# Mutating a nanobody against a DUF4840 protein

The starting design was a 118-residue nanobody (VHH), modelled on a DUF4840 domain-containing protein from Chitinophagaceae, possibly just one domain of it. All structures and binding changes described here were computed, and none was measured.

Target sequence: MKKIILMCSVAMVALTAGCKKVKDLADISVDIPYTQQVTVPPVDGYTFGFPLPAGGVNLPFPAFAVPTNSKSYLDQYHTTSAKVRKVDLKGLTIQLTAPASQNFDFLDTVQLFIAAPSQPEVLVAYGYNIPKSQTIFVMTTNSDVNLKDYFLQDTMYFRTNMHVNAVPAPGAQMNIKSVFNLVANPLY

Starting nanobody: QVQLVEYGGGSVQAGGYLRLSCVASGSTFGILVRGWYRQAPGKERELVASIWNNGYTYYADSVKGRFTISRDNAKNTVYLQMNSLKPEDTAVYYCAALQLSPGLTLYWGQGTQVTVSS

Structure prediction before any mutation:
């Protein structure tokens, strides 16, 4: 802090915008990956035990906890929560891993929401045009959402909402692979 | 855990009526659909009627126009009004529910006997 103030004070014959611009050049940007394995429990038959509505059905799955390990990451990159400027969801991929015959033909749309204990739920990723016969799907991320205050808590909660037109294979497994981009600045 | 208990079974003459009810208890959040199955002796269990939380209903062809499924969400109860009963409606009737929490689970009641005599 004293180094930043002293350097900006020495250059104050110049514009204050120049001191801020110099501080921004010290930004540190890191990608933080998470992987969550999800198993869909067995469902009886081809209709969840009941015929699906003609237009399919919306499945608002309950939230699950994802430890952030944010303190470990901040320590690793020699920064603090106060110096984090933003956190974006850079990428999100869902991958069906079992059984080998299962693909995304059953899935019409998917939405992913993130919450934290003191932060409201927010839509961060979605898929509305899911390719047929694929087992990997890269979701569209909402890059306008700054997730700093979500990431800096000990736990985030991921919640998916899926619209399905058919019953997936019993015991289907998938990975949810997310990449968060954290920008911190040691001079702030 | 969801627990389902059926009420209203019994014996009735052909052309009569019965109203079944199914009360859900326990952790009932996330129930997407409830319905009624029936199983006659020596036959496979068959779906009779169902009602989704969005109001979508299904009826087997054998009961259309005679049976009506309805619900009271405040009481966690689903009903089956069975009119113009026939001897072929004789079966054990089972309440069933599909819940999303944390995965998809299908729950069954213990069943209630319906007997329609000619």
């Amino acid at each position: 802090m004293k180094k930043i103030i002293l350097m900006c004070s020495v250059a104050m014959v110049a514009l204050t915008a120049g001191c801020k611009k110099v501080k921004d050049l010290a930004d540190i940007s890191v990608d933080i990956p998470y992987t969550q394995q999800v198993t869909v429990p067995p469902v009886d038959g081809y209709t969840f035990g009941f015929p699906l509505p003609a237009g399919g059905v919306n499945l608002p799955f309950p939230a699950f906890a994802v430890p952030t390990n944010s303190k470990s990451y901040l320590d690793q990159y020699h920064t603090t929560s106060a110096k984090v400027r933003k956190v974006d969801l850079k990428g999100l991929t869902i991958q069906l891993t079992a059984p080998a015959s299962q693909n995304f033909d059953f899935l019409d749309t998917v939405q992913l929401f993130i919450a934290a204990p003191s932060q409201p739920e927010v839509l961060v990723a979605y898929g509305y045009n899911i390719p047929k016969s694929q087992t990997i799907f890269v979701m569209t991320t909402n890059s306008d959402v700054n997730l700093k205050d979500y990431f800096l808590q000990d736990t985030m909660y991921f919640r998916t909402n899926m619209h399905v037109n058919a019953v997936p294979a019993p015991g289907a497994q998938m990975n949810i692979k997310s990449v968060f981009n954290l920008v911190a600045n040691p001079l702030y | 855990q969801v627990q389902l208990v059926e009420y209203g079974g019994g014996s009735v003459q052909a052309g009569g009526y019965l109203r079944l009810s199914c009360v859900a208890s326990g952790s009932t959040f996330g129930i997407l659909v409830r319905g009624w199955y029936r199983q006659a002796p020596g036959k496979e269990r068959e779906l009779v009627a169902s009602i989704w939380n969005n109001g979508y209903t299904y009826y087997a062809d054998s009961v259309k126009g005679r049976f009506t499924i309805s619900r009271d969400n405040a009481k966690n109860t689903v009903y089956l009004q069975m009119n113009s009963l026939k001897p072929e409606d004789t079966a054990v009737y089972y309440c069933a529910a599909l819940q999303l929490s944390p995965g998809l689970t299908l729950y069954w009641g213990q069943g209630t006997q319906v007997t329609v005599s000619s």

Numbering runs sequentially along each chain rather than by an antibody scheme. Nanobody V33, L47, S50, L98 and L106 gathered around target F50. In CDR2, W52 lay against target L52, P53 and V57 and hydrogen-bonded to the P51 backbone, while framework Y37 bonded to the target G49 backbone. In CDR3, L100 covered target L59, P60 and F61, and L104 met target V43 and F48. Every mutation below is in the nanobody.

## Round 1: N53D and P102Y

N53D with P102Y was predicted to be advantageous and became the best design so far. Position 53 made no steady contact either way. P102 had grazed target F61 and P62, and Y102 only grazed P41 and P62. Nanobody W52 gained contact with target F48, but the contacts did little to explain the improvement.

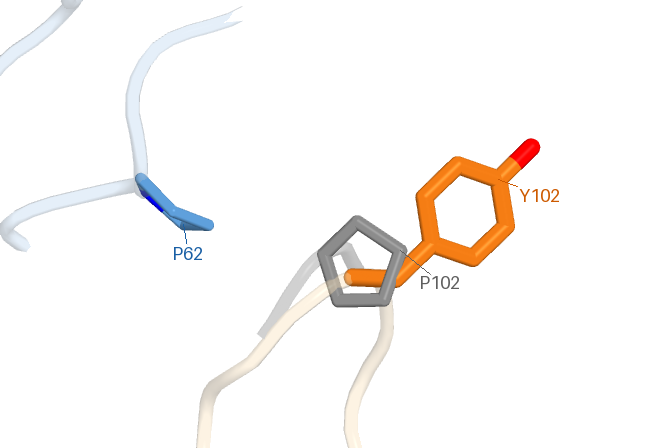
P102Y beside target P62, with the old side chain gray, the new one orange and target residues blue. Dashes in these pictures mark polar contacts in a single prediction; the text counts only contacts that most of the models share.

## Round 2: R34N and L100R

The variant with R34N and L100R was expected to be a much weaker binder. Position 34 still only brushed target F50. R100 kept target P60 but lost L59 and F61, suggesting that a charged side chain suited this greasy patch poorly.

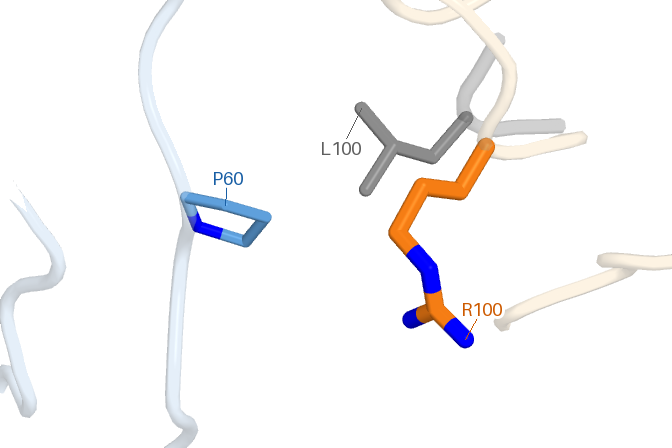
L100R near target P60, with the old binder laid onto the new pose.

## Round 3: Y56W and L106V

Together, Y56W and L106V were predicted to be damaging. The larger W56 spread from target P53 onto P51 and L52, while the shorter V106 traded target F50 for V43. Nanobody W52 lost target F48, and L104 lost target V43. New contacts elsewhere, with target Y46, apparently did not compensate.

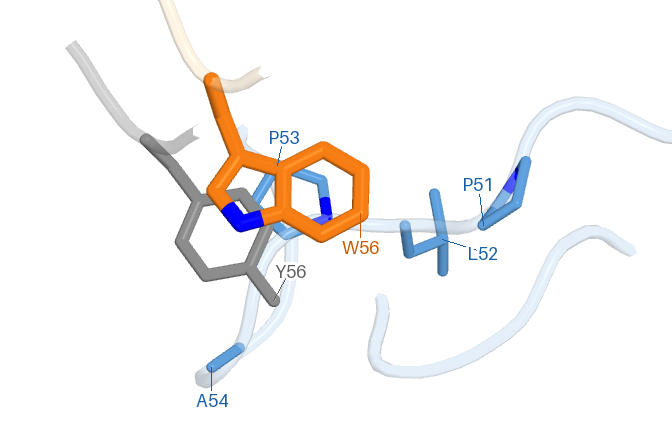
Y56W with target P51, L52, P53 and A54.

## Round 4: W52G, Y56L and L100Y

Combining W52G, Y56L and L100Y was predicted to be severely damaging, and no reliable pose emerged. Glycine removed the broad ring that had covered target L52, P53 and V57, a plausible cause, though the other mutations could have contributed.

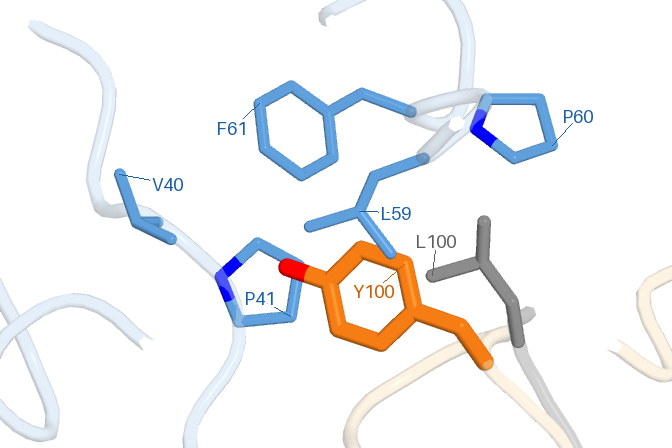
L100Y with target V40, P41, L59, P60 and F61.

## Round 5: Y58N and Y102F

Y58N and Y102F were predicted to be tolerated, without displacing the best design so far. Nanobody N58 still lay against target P51, and F102 rested on target P62. Neither tyrosine hydroxyl seemed essential at this stage.

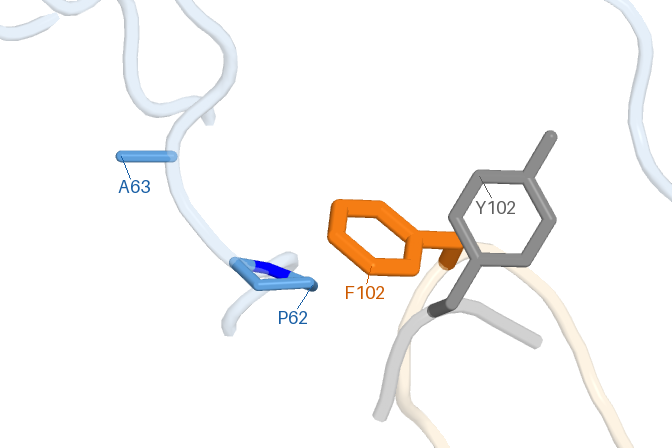
Y102F beside target P62 and A63.

## Round 6: F29S and Y56S

With F29S and Y56S, the nanobody was expected to be a stronger binder, and both were carried forward. Position 29, in CDR1, had no steady contact before or after. S56 still met target P53, so that contact needed no ring. Nanobody L104 lost target V43, and the contacts left the gain unexplained.

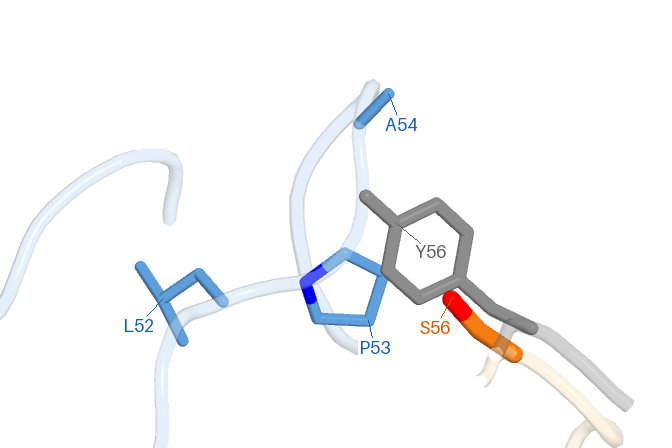
Y56S with target L52, P53 and A54.

## Round 7: V33Y, Y58P and Y102F

The trio V33Y, Y58P and Y102F was expected to bind far more weakly and could not be placed with confidence. Y102F had been tolerated earlier, which cast suspicion on the others. Tyrosine may have crowded target F50, or proline may have distorted the nanobody strand beside target P51.

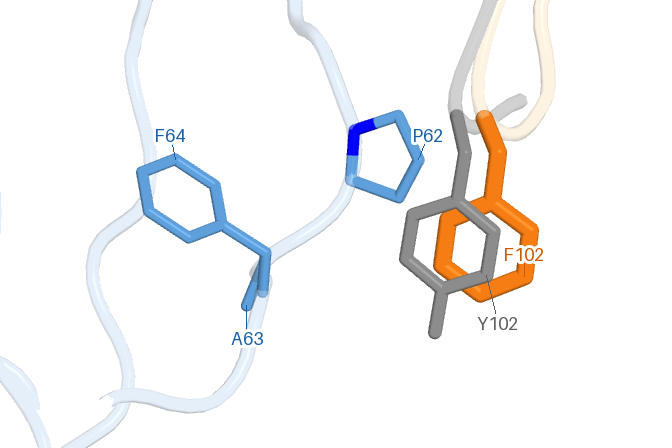
Y102F with target P62, A63 and F64.

## Round 8: Y102L and G103D

For Y102L with G103D, predicted binding was essentially unchanged, and neither was kept. L102 only skimmed target P62, where tyrosine had by now settled, while D103 pressed on target P41, which glycine had hardly reached. These shifts may have offset each other.

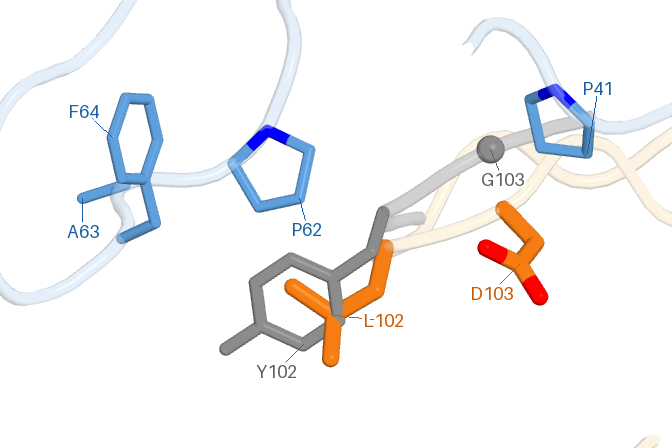
Y102L and G103D with target P41, P62, A63 and F64.

## Round 9: V33M and L100I

V33M plus L100I gave what was expected to be a weaker binder. Both kept their target partners, but nanobody S50 lost target F50, L98 lost target F48, and W52 lost its hydrogen bond to target P51. A longer or differently branched side chain may have nudged these neighbours out of place.

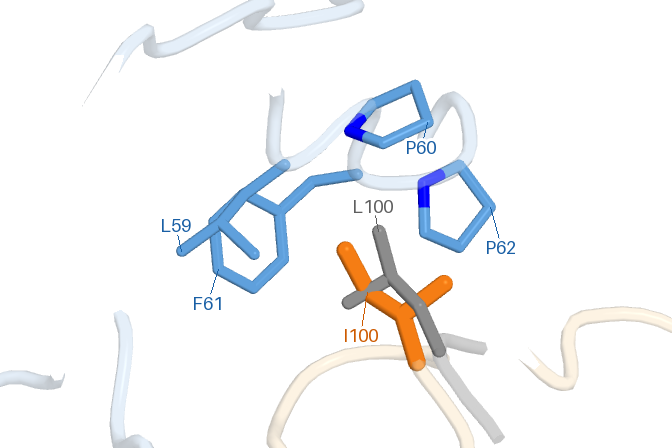
L100I against target L59, P60, F61 and P62.

## Round 10: L32W and G35Y

Introducing L32W and G35Y was predicted to be highly damaging, leaving no trustworthy pose. L32 had lightly touched target N58 and L59, and G35 had just reached target F50. There was probably too little room for one or both rings.

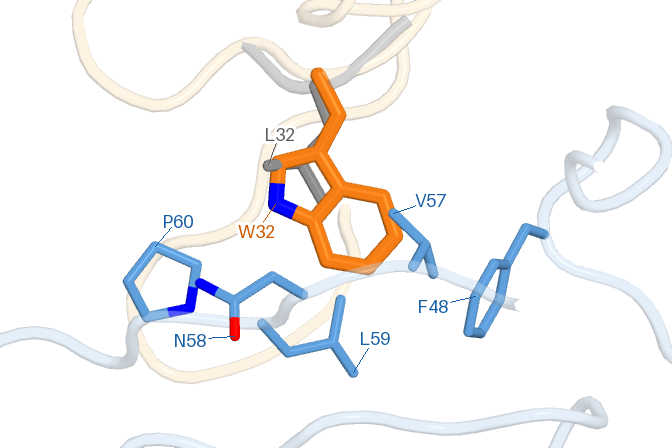
L32W near target F48, V57, N58, L59 and P60, with the variant laid onto the earlier design's pose.

## Round 11: A96P and L104F

A96P and L104F were predicted to be tolerated but were not kept. P96 sat more firmly on target F50, and F104 reached beyond target F48 to V40, L59 and F61. The extra hydrophobic contact brought no clear predicted benefit.

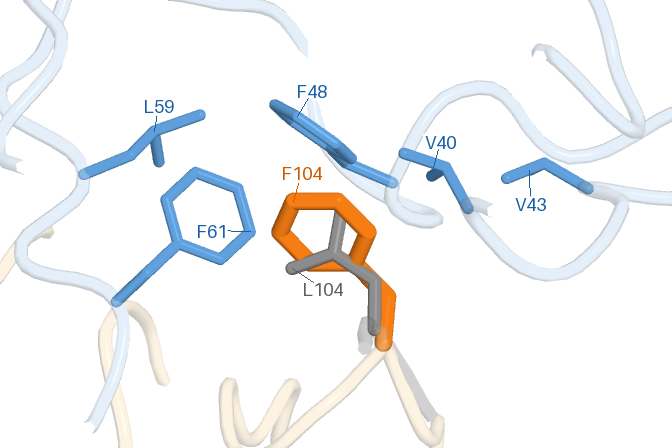
L104F among target V40, V43, F48, L59 and F61.

## Round 12: L32Y, S56T and L106A

The design bearing L32Y, S56T and L106A was expected to be a far weaker binder, with no dependable pose. Alanine probably could not replace leucine against target V43 and F50, and another ring at position 32 may have crowded target L59. The effect of S56T could not be separated out.

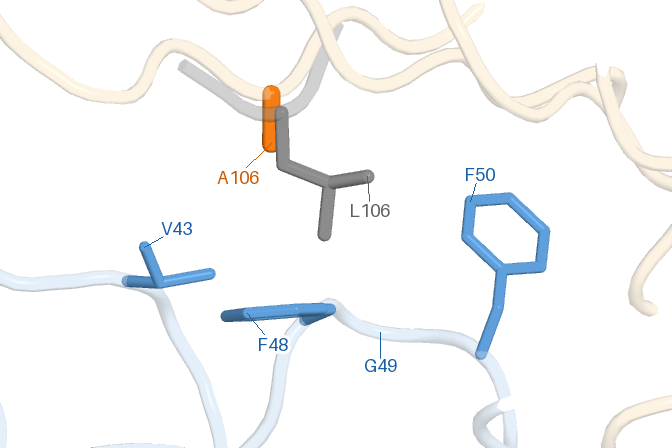
L106A near target V43, F48, G49 and F50, with the variant laid onto the earlier design's pose.

## Round 13: L32I, S101T and G103P

L32I, S101T and G103P were jointly predicted to be advantageous, giving a new best design so far. I32 and T101 only brushed target L59 and F61 respectively, but P103 rested on target P41. Nanobody Y102 now lay against target F61, P62 and F64 and hydrogen-bonded to the P62 backbone. Proline may have stiffened CDR3 in a useful shape, although no mutation was tested alone.

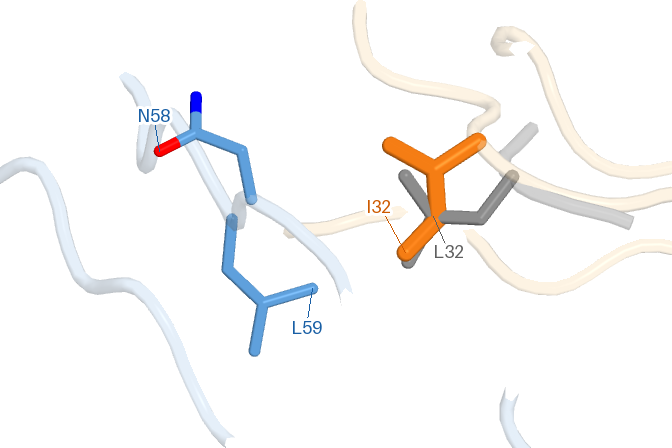
L32I beside target N58 and L59.

## Round 14: S56M and Y102V

A weaker binder was expected from S56M and Y102V. M56 kept the contact with target P53. V102 merely grazed target F61, losing P62, F64 and the hydrogen bond, so valine was probably too short for this site.

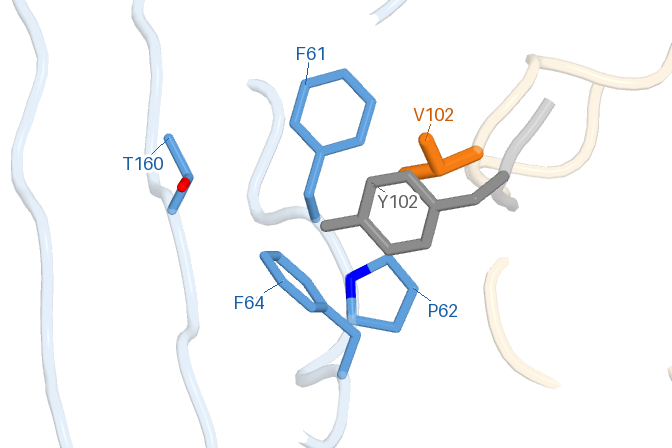
Y102V with target F61, P62, F64 and T160.

## Round 15: W52S, L98W and Y102I

Making W52S, L98W and Y102I together was predicted to be very damaging, and the pose became uncertain. Rings were removed beside target P51 and P62, and a large one was added where leucine had fitted against target F48 and F50. Any of these could have been responsible.

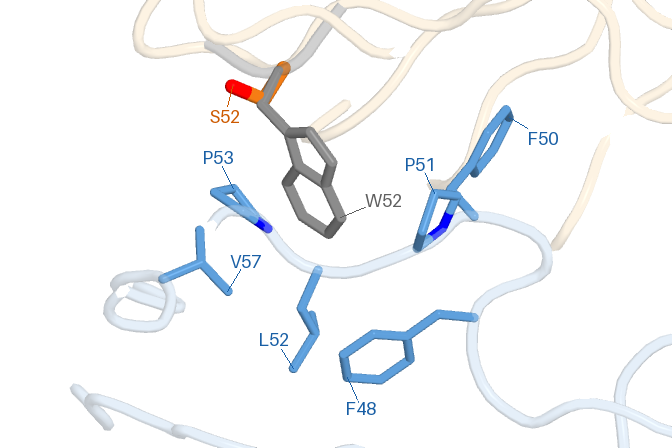
W52S near target F48, F50, P51, L52, P53 and V57, with the variant laid onto the earlier design's pose.

## Round 16: L100W and L104R

L100W with L104R was expected to make a much weaker binder. W100 kept leucine's partners and added a hydrogen bond to the target P60 backbone. R104 left target F48 to bond with the P41 and P42 backbone, and nanobody Y37 switched its bond from target G49 to F48. The new polar contacts seemingly could not repay the disturbed hydrophobic fit.

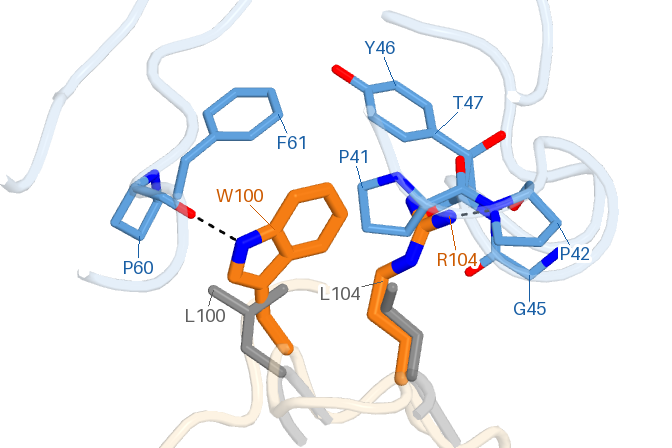
L104R and L100W with target P41, P42, Y46, P60 and F61, the old binder laid onto the new pose.

## Round 17: S50N and P103Y

The pair S50N and P103Y was predicted to be damaging. N50 still met target F50 and Y103 still met target P41, so the contacts offered no explanation. Lost loop rigidity or an awkwardly buried amide were possibilities.

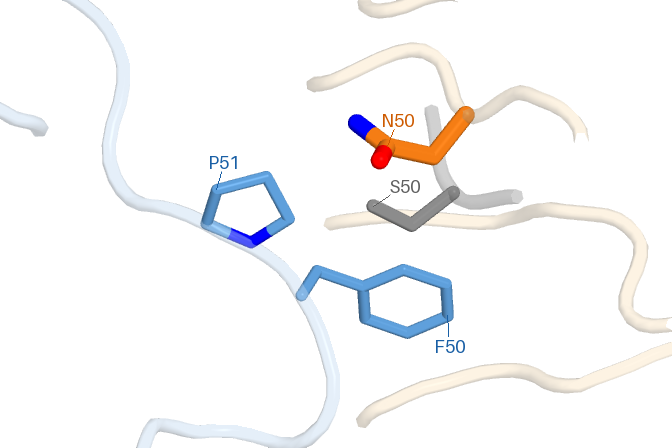
S50N beside target F50 and P51.

## Round 18: L98Y and L106V

With L98Y and L106V, binding was expected to weaken. Y98 stayed on target F48 and F50 and added hydrogen bonds to the F48 and G49 backbone, but V106 lost steady contact with target V43 and F50. As in round 3, valine seemed too short to reach F50.

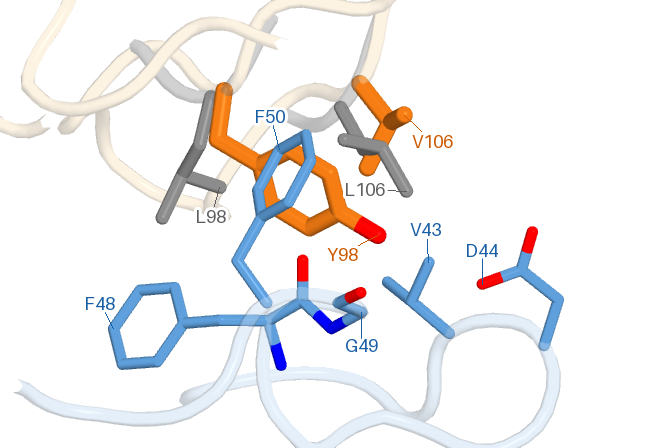
L98Y and L106V with target V43, D44, F48, G49 and F50.

## The final design

The best design overall came from round 13 and carried F29S, L32I, N53D, Y56S, S101T, P102Y and G103P. It was expected to be a far stronger binder than the start, although its modelled interface was only moderately confident.

Final nanobody: QVQLVEYGGGSVQAGGYLRLSCVASGSTSGIIVRGWYRQAPGKERELVASIWDNGSTYYADSVKGRFTISRDNAKNTVYLQMNSLKPEDTAVYYCAALQLTYPLTLYWGQGTQVTVSS

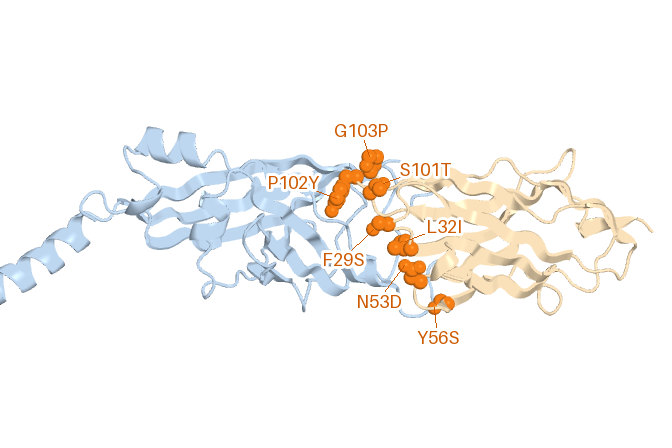
The whole final complex, with the target pale blue, the binder pale orange and side chains that differ from the start as orange spheres.

## What this target wants

The predictions favored a close hydrophobic fit around target F48 and F50, supplied by nanobody V33, L47, L98, L104 and L106, with small residues at positions 35 and 50 and Y37 bonding to the target G49 backbone. They also favored W52 along target P51 to P53, leucine at 100 over target L59 to F61, and tyrosine at 102 followed by proline, facing target P62 and P41. Serine sufficed at position 56, while 58 and 104 allowed some variation.

Predicted binding fell in variants with arginine at 100 or 104, rings at 32, 33 or 35, a shortened side chain at 106, or no tryptophan at 52. Because mutations always came in groups, each of these preferences is an inference. Overall, the predictions favored preserving the existing fit over adding bulk or hydrogen bonds at its expense.